# Antibody mutations against a carrier domain-containing protein

The target is a carrier domain-containing protein from Actinomycetes.

Target sequence: MTEIDQGGLSRAEVEKRVAAIWSDVLHMPQDRPDATFFELQGQSISAVRIITRIEDELGVVVDVGLIFEDPDLATFTAAVVAAAGQDAQAAKPA

Starting antibody Fv, numbered sequentially along each chain: VH: QVQLVQSGAEVKKPGSSVKVSCKASGGSFSKARIHWVRQAPGQGLEWMGIISPKYGMAYYNQRFKGRVTITADESTSTAYMELSSLRSEDTAVYYCARSDPTSKSGTALPVWGQGTLVTVSS VL: DIVMTQTPLSLSVTPGQPASISCRSSQSLLRSDGKNYLHWYLQKPGQSPQLLIYEASNRASGVPDRFSGSGSGTDFTLKISRVEAEDVGVYYCMQALFLPYTFGQGTKLEIK

Backbone model:
Amino acid sequence: MTEIDQGGLSRAEVEKRVAAIWSDVLHMPQDRPDATFFELQGQSISAVRIITRIEDELGVVVDVGLIFEDPDLATFTAAVVAAAGQDAQAAKPA
Amino acid sequence: QVQLVQSGAEVKKPGSSVKVSCKASGGSFSKARIHWVRQAPGQGLEWMGIISPKYGMAYYNQRFKGRVTITADESTSTAYMELSSLRSEDTAVYYCARSDPTSKSGTALPVWGQGTLVTVSS
Amino acid sequence: DIVMTQTPLSLSVTPGQPASISCRSSQSLLRSDGKNYLHWYLQKPGQSPQLLIYEASNRASGVPDRFSGSGSGTDFTLKISRVEAEDVGVYYCMQALFLPYTFGQGTKLEIK
Repeated sequence: MTEIDQGGLSRAEVEKRVAAIWSDVLHMPQDRPDATFFELQGQSISAVRIITRIEDELGVVVDVGLIFEDPDLATFTAAVVAAAGQDAQAAKPA
Repeated sequence: QVQLVQSGAEVKKPGSSVKVSCKASGGSFSKARIHWVRQAPGQGLEWMGIISPKYGMAYYNQRFKGRVTITADESTSTAYMELSSLRSEDTAVYYCARSDPTSKSGTALPVWGQGTLVTVSS
Repeated sequence: DIVMTQTPLSLSVTPGQPASISCRSSQSLLRSDGKNYLHWYLQKPGQSPQLLIYEASNRASGVPDRFSGSGSGTDFTLKISRVEAEDVGVYYCMQALFLPYTFGQGTKLEIK
């Protein structure tokens, strides 16, 4: 298991925080874990709020354009985890 | 075969607004993302914004500071771009373009409208 | 905003000869999915832009195989193996990794 070295947060903690931010901003019902951003009636403000909180709380930059792919939570979380791992690799000498 | 056909050229006075239409035919309008791109005479391309027609969600280049509004009407398969508080430097050809996030080209723009010349002069 | 820089800004080529256009981005366009979100367009005189290459290296439908794209991260190249008269126009790279999408300044290709 590759640990994400951004403020000492593990992959599991990143996933937990992303889910919390997503569910809070979109008011996600507990019985709809597969609902997409647009199915949860997300808007431009929601997208900006999610992206901003992820950057502020996790140090991971995720573009708002990803939202136009209409991800569900699982897909979005995977993208954030991948971006966090890519940032750690880019910081290392080749 | 996807096509985008835009409304005709317009001549406007400074301070007014213009609304350009972009009618789509072929393909799924609900799966599309419609982009607006402008080109001032002799200049390069400038991306203005994007809309998801099914959900009405739009995102704007902040360089326009709230002067641009992009909308879509699924019943007519038509997107619109409105630019307000026009200035002479808004004289440009305005293009709509289409991407499909489910297609192989993803975020690329394989389909463009023919362009709409908007001239802003006193 | 991601800044896209094209070189050269103007290119004059004898028919049948190769041409090469460089595009450099202010930050990496390689996303964790292994794709480079860099696309190339040609705008022929008096026409709308047309897609040539998507995701750095894939030819769009109907584009002749004399056009090829390469590069990754921040440095990308469009090559035309044998320039033809119909290839005249302005070539643009565009990044589509971050909104707003941004274009290079354009490279005008002319026949000598």

All structures and outcomes here are predicted rather than measured, and real binding may differ.

## Design 1

Q: Heavy-chain M57 touches target F37, F38, Q43, S44, I67 and F68. Light-chain L99 touches target V64, G65 and F68, and its backbone hydrogen-bonds to D63. What does heavy-chain M57→Q / light-chain L99→H do?

A: Computed binding goes down, and the start remains the reference. No reliable pose emerges. Both mutations add polarity beside largely hydrophobic surface, a plausible cost, but their effects cannot be separated.

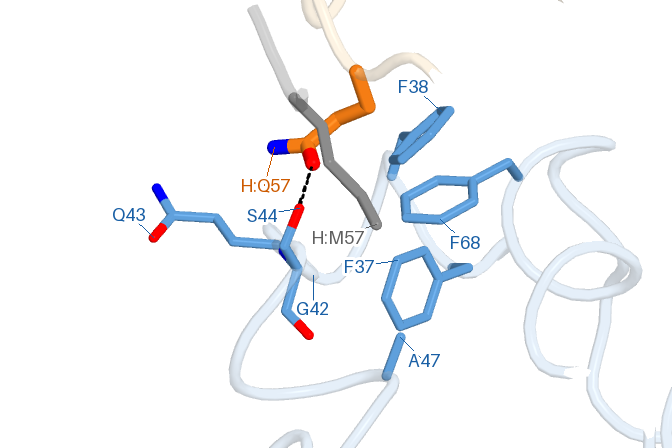
Heavy-chain M57→Q, with the old side chain gray, the new one orange and target residues, including F38, S44 and F68, blue. These views use one predicted model apiece and draw its polar contacts as dashes; the text counts only contacts that most of the models share.

## Design 2

Q: Heavy-chain S52 lies against target F38 and F68, and heavy-chain Y55 against F38. What follows from S52→A / Y55→N in CDR-H2?

A: The modelled interaction gets much stronger, making this the reference. A52 keeps both contacts, while N55 touches F38 and hydrogen-bonds to the target's G42 backbone. Heavy-chain R33 and K54 now reach F38, and heavy-chain P101 reaches target E69, though contacts with target Q43, S44 and Q86 are lost. Alanine may suit the aromatic rings, and the smaller asparagine may let the loop settle, but neither is tested alone.

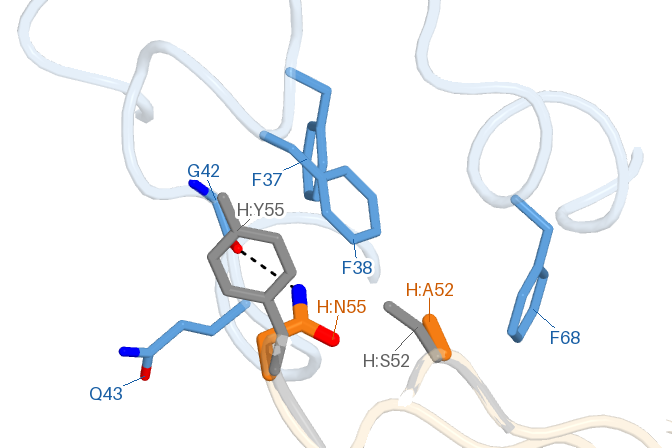
Heavy-chain S52→A / Y55→N near target F38, G42 and F68, with the old binder laid onto the new pose.

## Design 3

Q: Heavy-chain A52 meets target F38 and F68, and heavy-chain P101 meets target E69. How does A52→N / P101→L fare?

A: It is far inferior by the score, with no trustworthy pose. Asparagine may crowd the two rings, or losing proline may reshape CDR-H3.

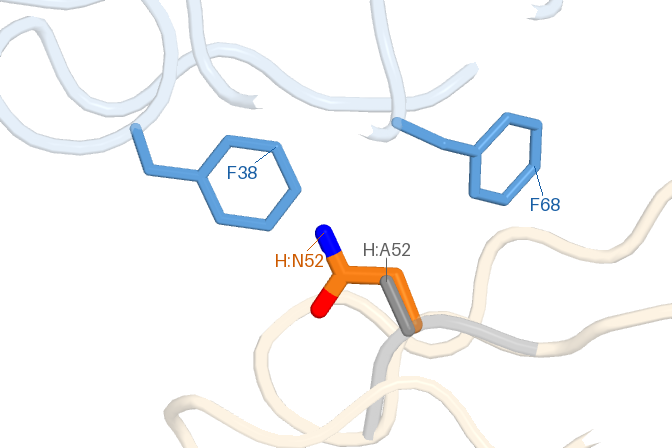
Heavy-chain A52→N beside target F38 and F68, with the variant laid onto the reference pose.

## Design 4

Q: Heavy-chain R33 rests on target F38 and F68 and hydrogen-bonds to the F68 backbone. Light-chain F98 touches target D63. What happens with heavy-chain R33→A / light-chain F98→K?

A: This design is expected to be a weaker binder. A33 makes no lasting contact and heavy-chain K54 leaves F38, while K98 still touches D63. Losing the arginine's reach and hydrogen bond seems the likelier cause.

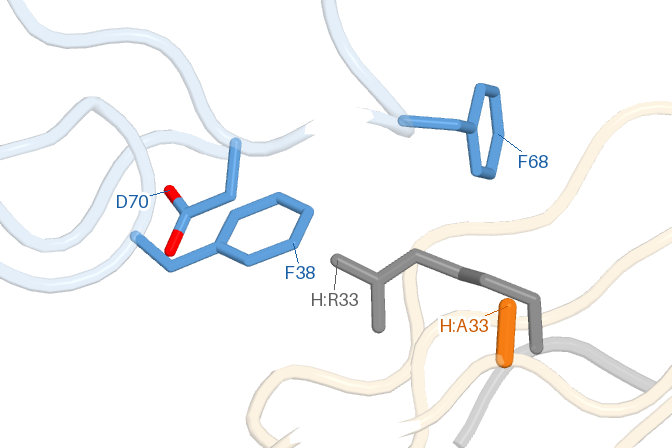
Heavy-chain R33→A with target F38, F68 and D70.

## Design 5

Q: What does light-chain F98→K, beside target D63, do alone?

A: Computed binding goes up, and this becomes the reference. K98 touches D63 without a predicted salt bridge, but a positive charge probably suits that acidic neighbour better than a ring does. The loss in design 4 therefore traces to heavy-chain R33→A.

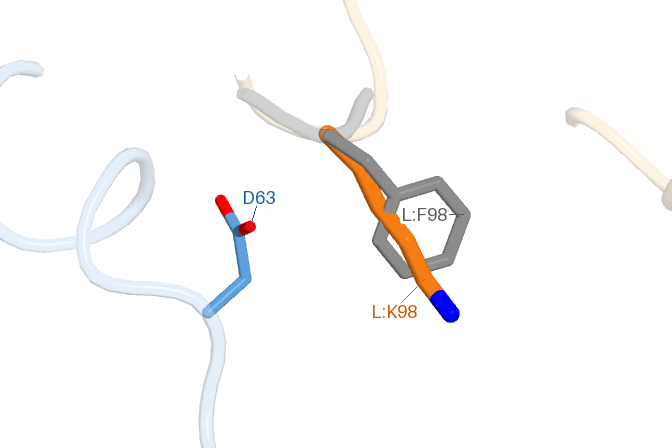
Light-chain F98→K beside target D63.

## Design 6

Q: Heavy-chain R33 contacts target F38 and F68, including the F68 backbone. What is the effect of R33→I?

A: The modelled interaction gets weaker. I33 keeps only F38, which heavy-chain N55 no longer touches, although heavy-chain P101 gains target D70. A shorter hydrophobic side chain apparently cannot replace arginine's hold on F68.

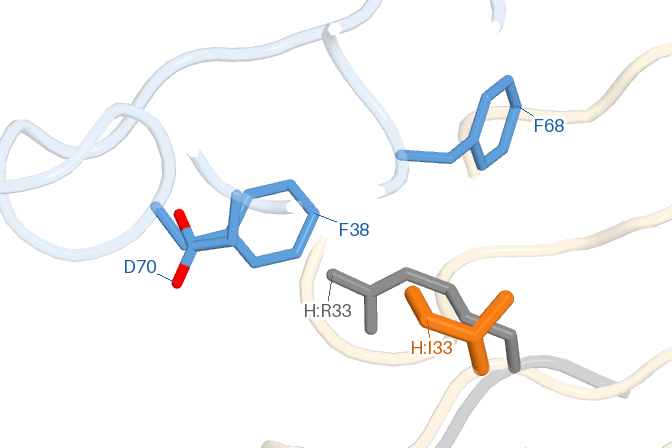
Heavy-chain R33→I with target F38, F68 and D70.

## Design 7

Q: Heavy-chain Y59 lies against target V64 and F68, and light-chain L97 grazes target D63. How does heavy-chain Y59→L / light-chain L97→M compare?

A: Computed binding goes down sharply. Both positions keep their partners, but heavy-chain K54 loses target F38, heavy-chain N55 loses target Q43, and light-chain L99 loses V64. The tyrosine ring may support the surrounding fit, though the methionine could also contribute.

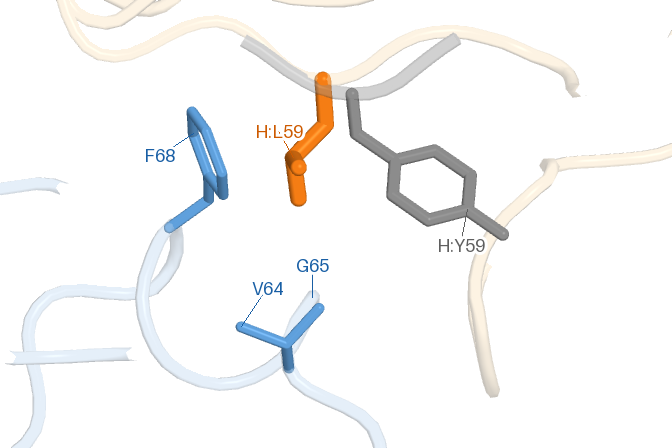
Heavy-chain Y59→L near target V64, G65 and F68.

## Design 8

Q: Heavy-chain T107, in CDR-H3, touches target E69. What comes of T107→Y?

A: The result is expected to be a much weaker binder. Y107 touches target F68 and E69 and hydrogen-bonds to both backbones, while heavy-chain N55 loses target Q43. These contacts do not explain so large a drop; the bulky ring may strain the fit.

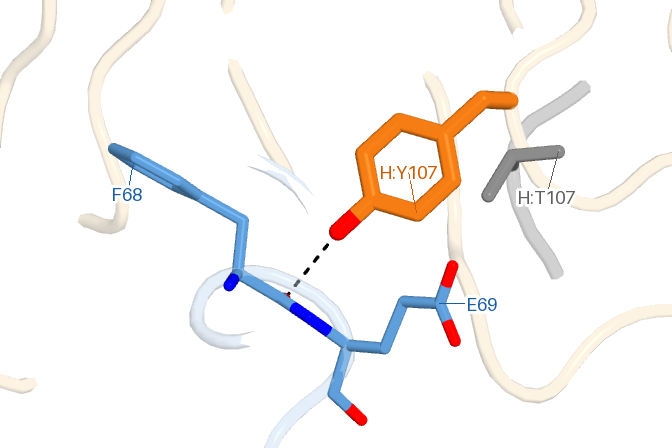
Heavy-chain T107→Y beside target F68 and E69.

## Design 9

Q: Heavy-chain A58 only brushes target F68. What does A58→P change?

A: By the score, it is inferior. P58 lightly touches target S44 and F68, and heavy-chain K54 loses target F38. Proline may constrain the CDR-H2 backbone unfavorably between two contact residues, M57 and Y59.

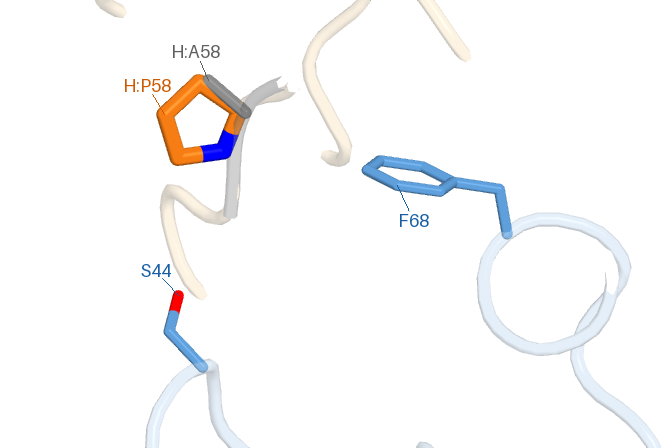
Heavy-chain A58→P near target S44 and F68.

## Design 10

Q: Heavy-chain T102 has no consistent target contact, and light-chain Y37 grazes target E69. What follows from heavy-chain T102→K / light-chain Y37→K?

A: The modelled interaction gets stronger, and both mutations join the reference. K102 lies against target D70 and hydrogen-bonds to its backbone, while K37 only brushes E69. Either lysine, or both, may help by complementing this acidic patch.

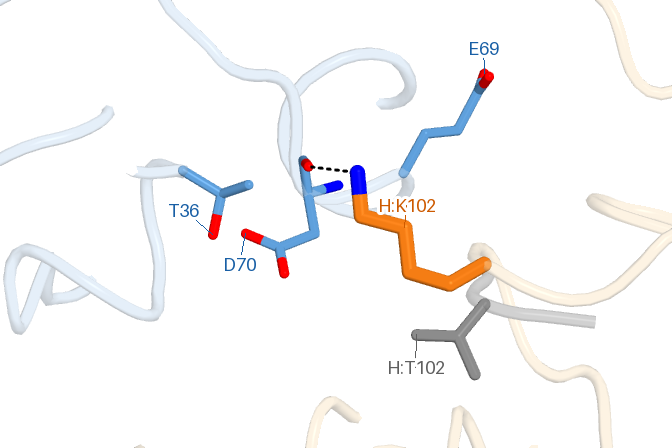
Heavy-chain T102→K with target T36, E69 and D70.

## Design 11

Q: Heavy-chain Y59 contacts target V64 and F68, and heavy-chain P101 contacts target E69. How does Y59→M / P101→Y fare?

A: Computed binding goes down steeply. M59 keeps both partners, Y101 touches target E69 and D70, and heavy-chain M57 and A58 gain contacts. However, heavy-chain K102 loses D70 entirely and heavy-chain K54 loses target F38. Y101 may displace K102, and removing the Y59 ring may also cost, as suspected in design 7.

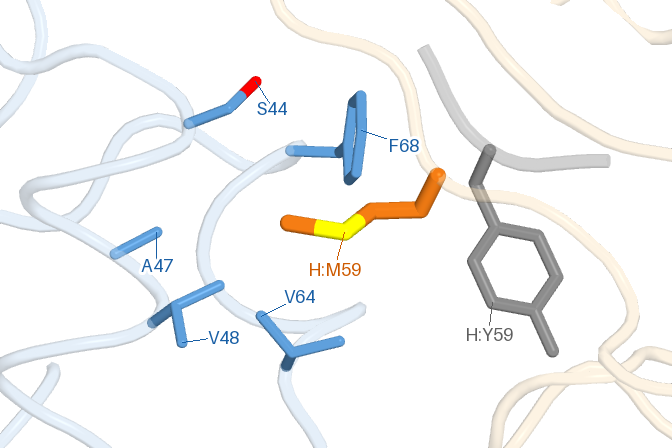
Heavy-chain Y59→M among target residues including S44, V64 and F68.

## Design 12

Q: Heavy-chain I50 touches target F68. Heavy-chain N55 touches target F38 and Q43 and hydrogen-bonds to the G42 backbone. What does I50→L / N55→H do?

A: A weaker binder is expected. L50 keeps F68, and H55 touches target F38 and Q41, but the G42 bond disappears and heavy-chain K54 leaves F38. The missing bond is a plausible cause, though leucine's different shape may matter.

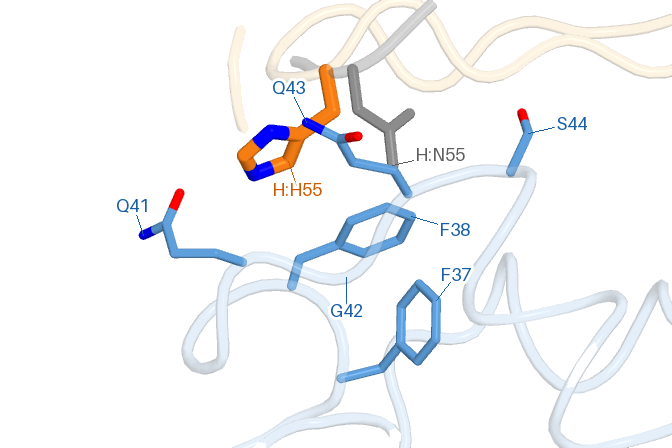
Heavy-chain N55→H near target residues including F38, Q41, G42 and Q43.

## Design 13

Q: Light-chain R31 forms a salt bridge with target E69. What happens with R31→F?

A: Computed binding is about unchanged, and the reference keeps R31. F31 instead rests against target L66 and A79, so hydrophobic contact may offset the lost charge pair.

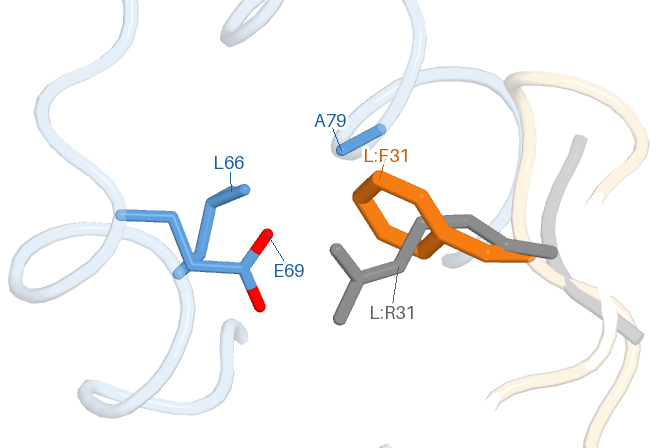
Light-chain R31→F with target L66, E69 and A79.

## Design 14

Q: Heavy-chain R33 contacts target F38 and F68, and heavy-chain T107 contacts target E69. What is the effect of R33→P / T107→L?

A: The modelled interaction gets far weaker. P33 merely grazes F68, while L107 touches F68 and E69. Heavy-chain K54 and N55 lose F38, and heavy-chain P101 loses E69. Losing arginine's hydrogen bond and adding bulk at 107 both echo earlier losses, so either may contribute.

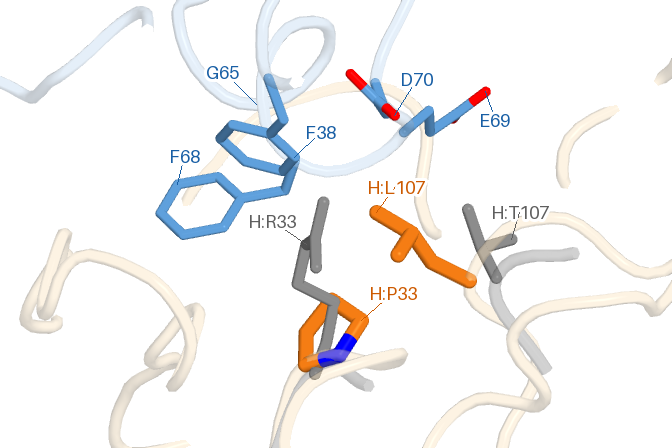
Heavy-chain R33→P / T107→L near target residues including F38, F68 and E69.

## Design 15

Q: Light-chain K98 sits against target D63. How does K98→G compare?

A: It is roughly level by the score, so K98 stays. G98 hardly reaches D63. The gain in design 5 may therefore owe more to removing phenylalanine than to adding charge.

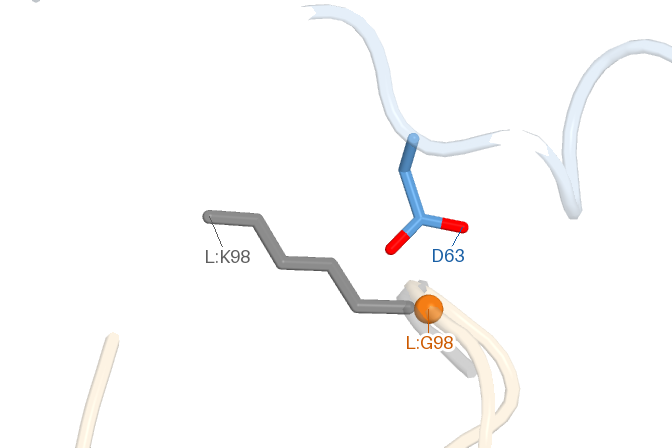
Light-chain K98→G beside target D63.

## What this target wants

Design 10 is the best overall and is expected to be a much stronger binder than the start. It carries heavy-chain S52→A / Y55→N / T102→K and light-chain Y37→K / F98→K.

Final sequence: VH: QVQLVQSGAEVKKPGSSVKVSCKASGGSFSKARIHWVRQAPGQGLEWMGIIAPKNGMAYYNQRFKGRVTITADESTSTAYMELSSLRSEDTAVYYCARSDPKSKSGTALPVWGQGTLVTVSS VL: DIVMTQTPLSLSVTPGQPASISCRSSQSLLRSDGKNKLHWYLQKPGQSPQLLIYEASNRASGVPDRFSGSGSGTDFTLKISRVEAEDVGVYYCMQALKLPYTFGQGTKLEIK

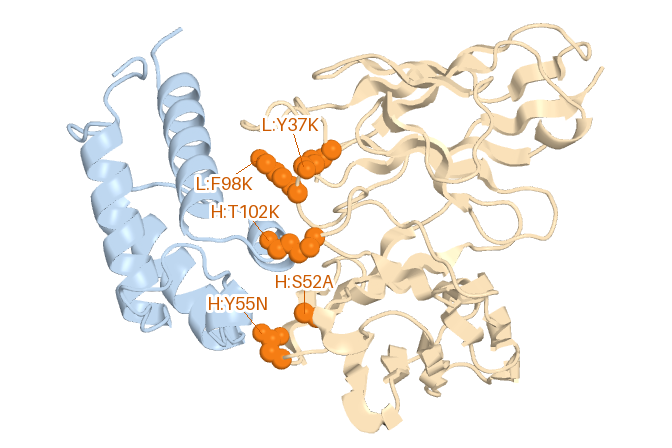
The final complex, with the target pale blue, the binder pale orange and side chains that differ from the start as orange spheres.

The predictions favor hydrophobic contact around target F38, V64 and F68, supplied by heavy-chain I50, a small A52, M57 and an aromatic Y59, together with light-chain L99. Heavy-chain R33 and N55 add hydrogen bonds to the target backbone at F68 and G42. The case for arginine at 33 is the clearest, since the other positions change only in pairs.

Near acidic target E69 and D70, the predictions favor the lysine pair at heavy-chain 102 and light-chain 37, with compact residues at heavy-chain 101 and 107. Light-chain 31 accepts arginine or phenylalanine, and light-chain 98 does better with lysine or glycine than with phenylalanine.

The predictions argue against shortening heavy-chain R33, proline at heavy-chain 58, tyrosine at heavy-chain 107 and, less certainly, polar replacements on the hydrophobic patch. Extra contacts alone do not ensure stronger computed binding.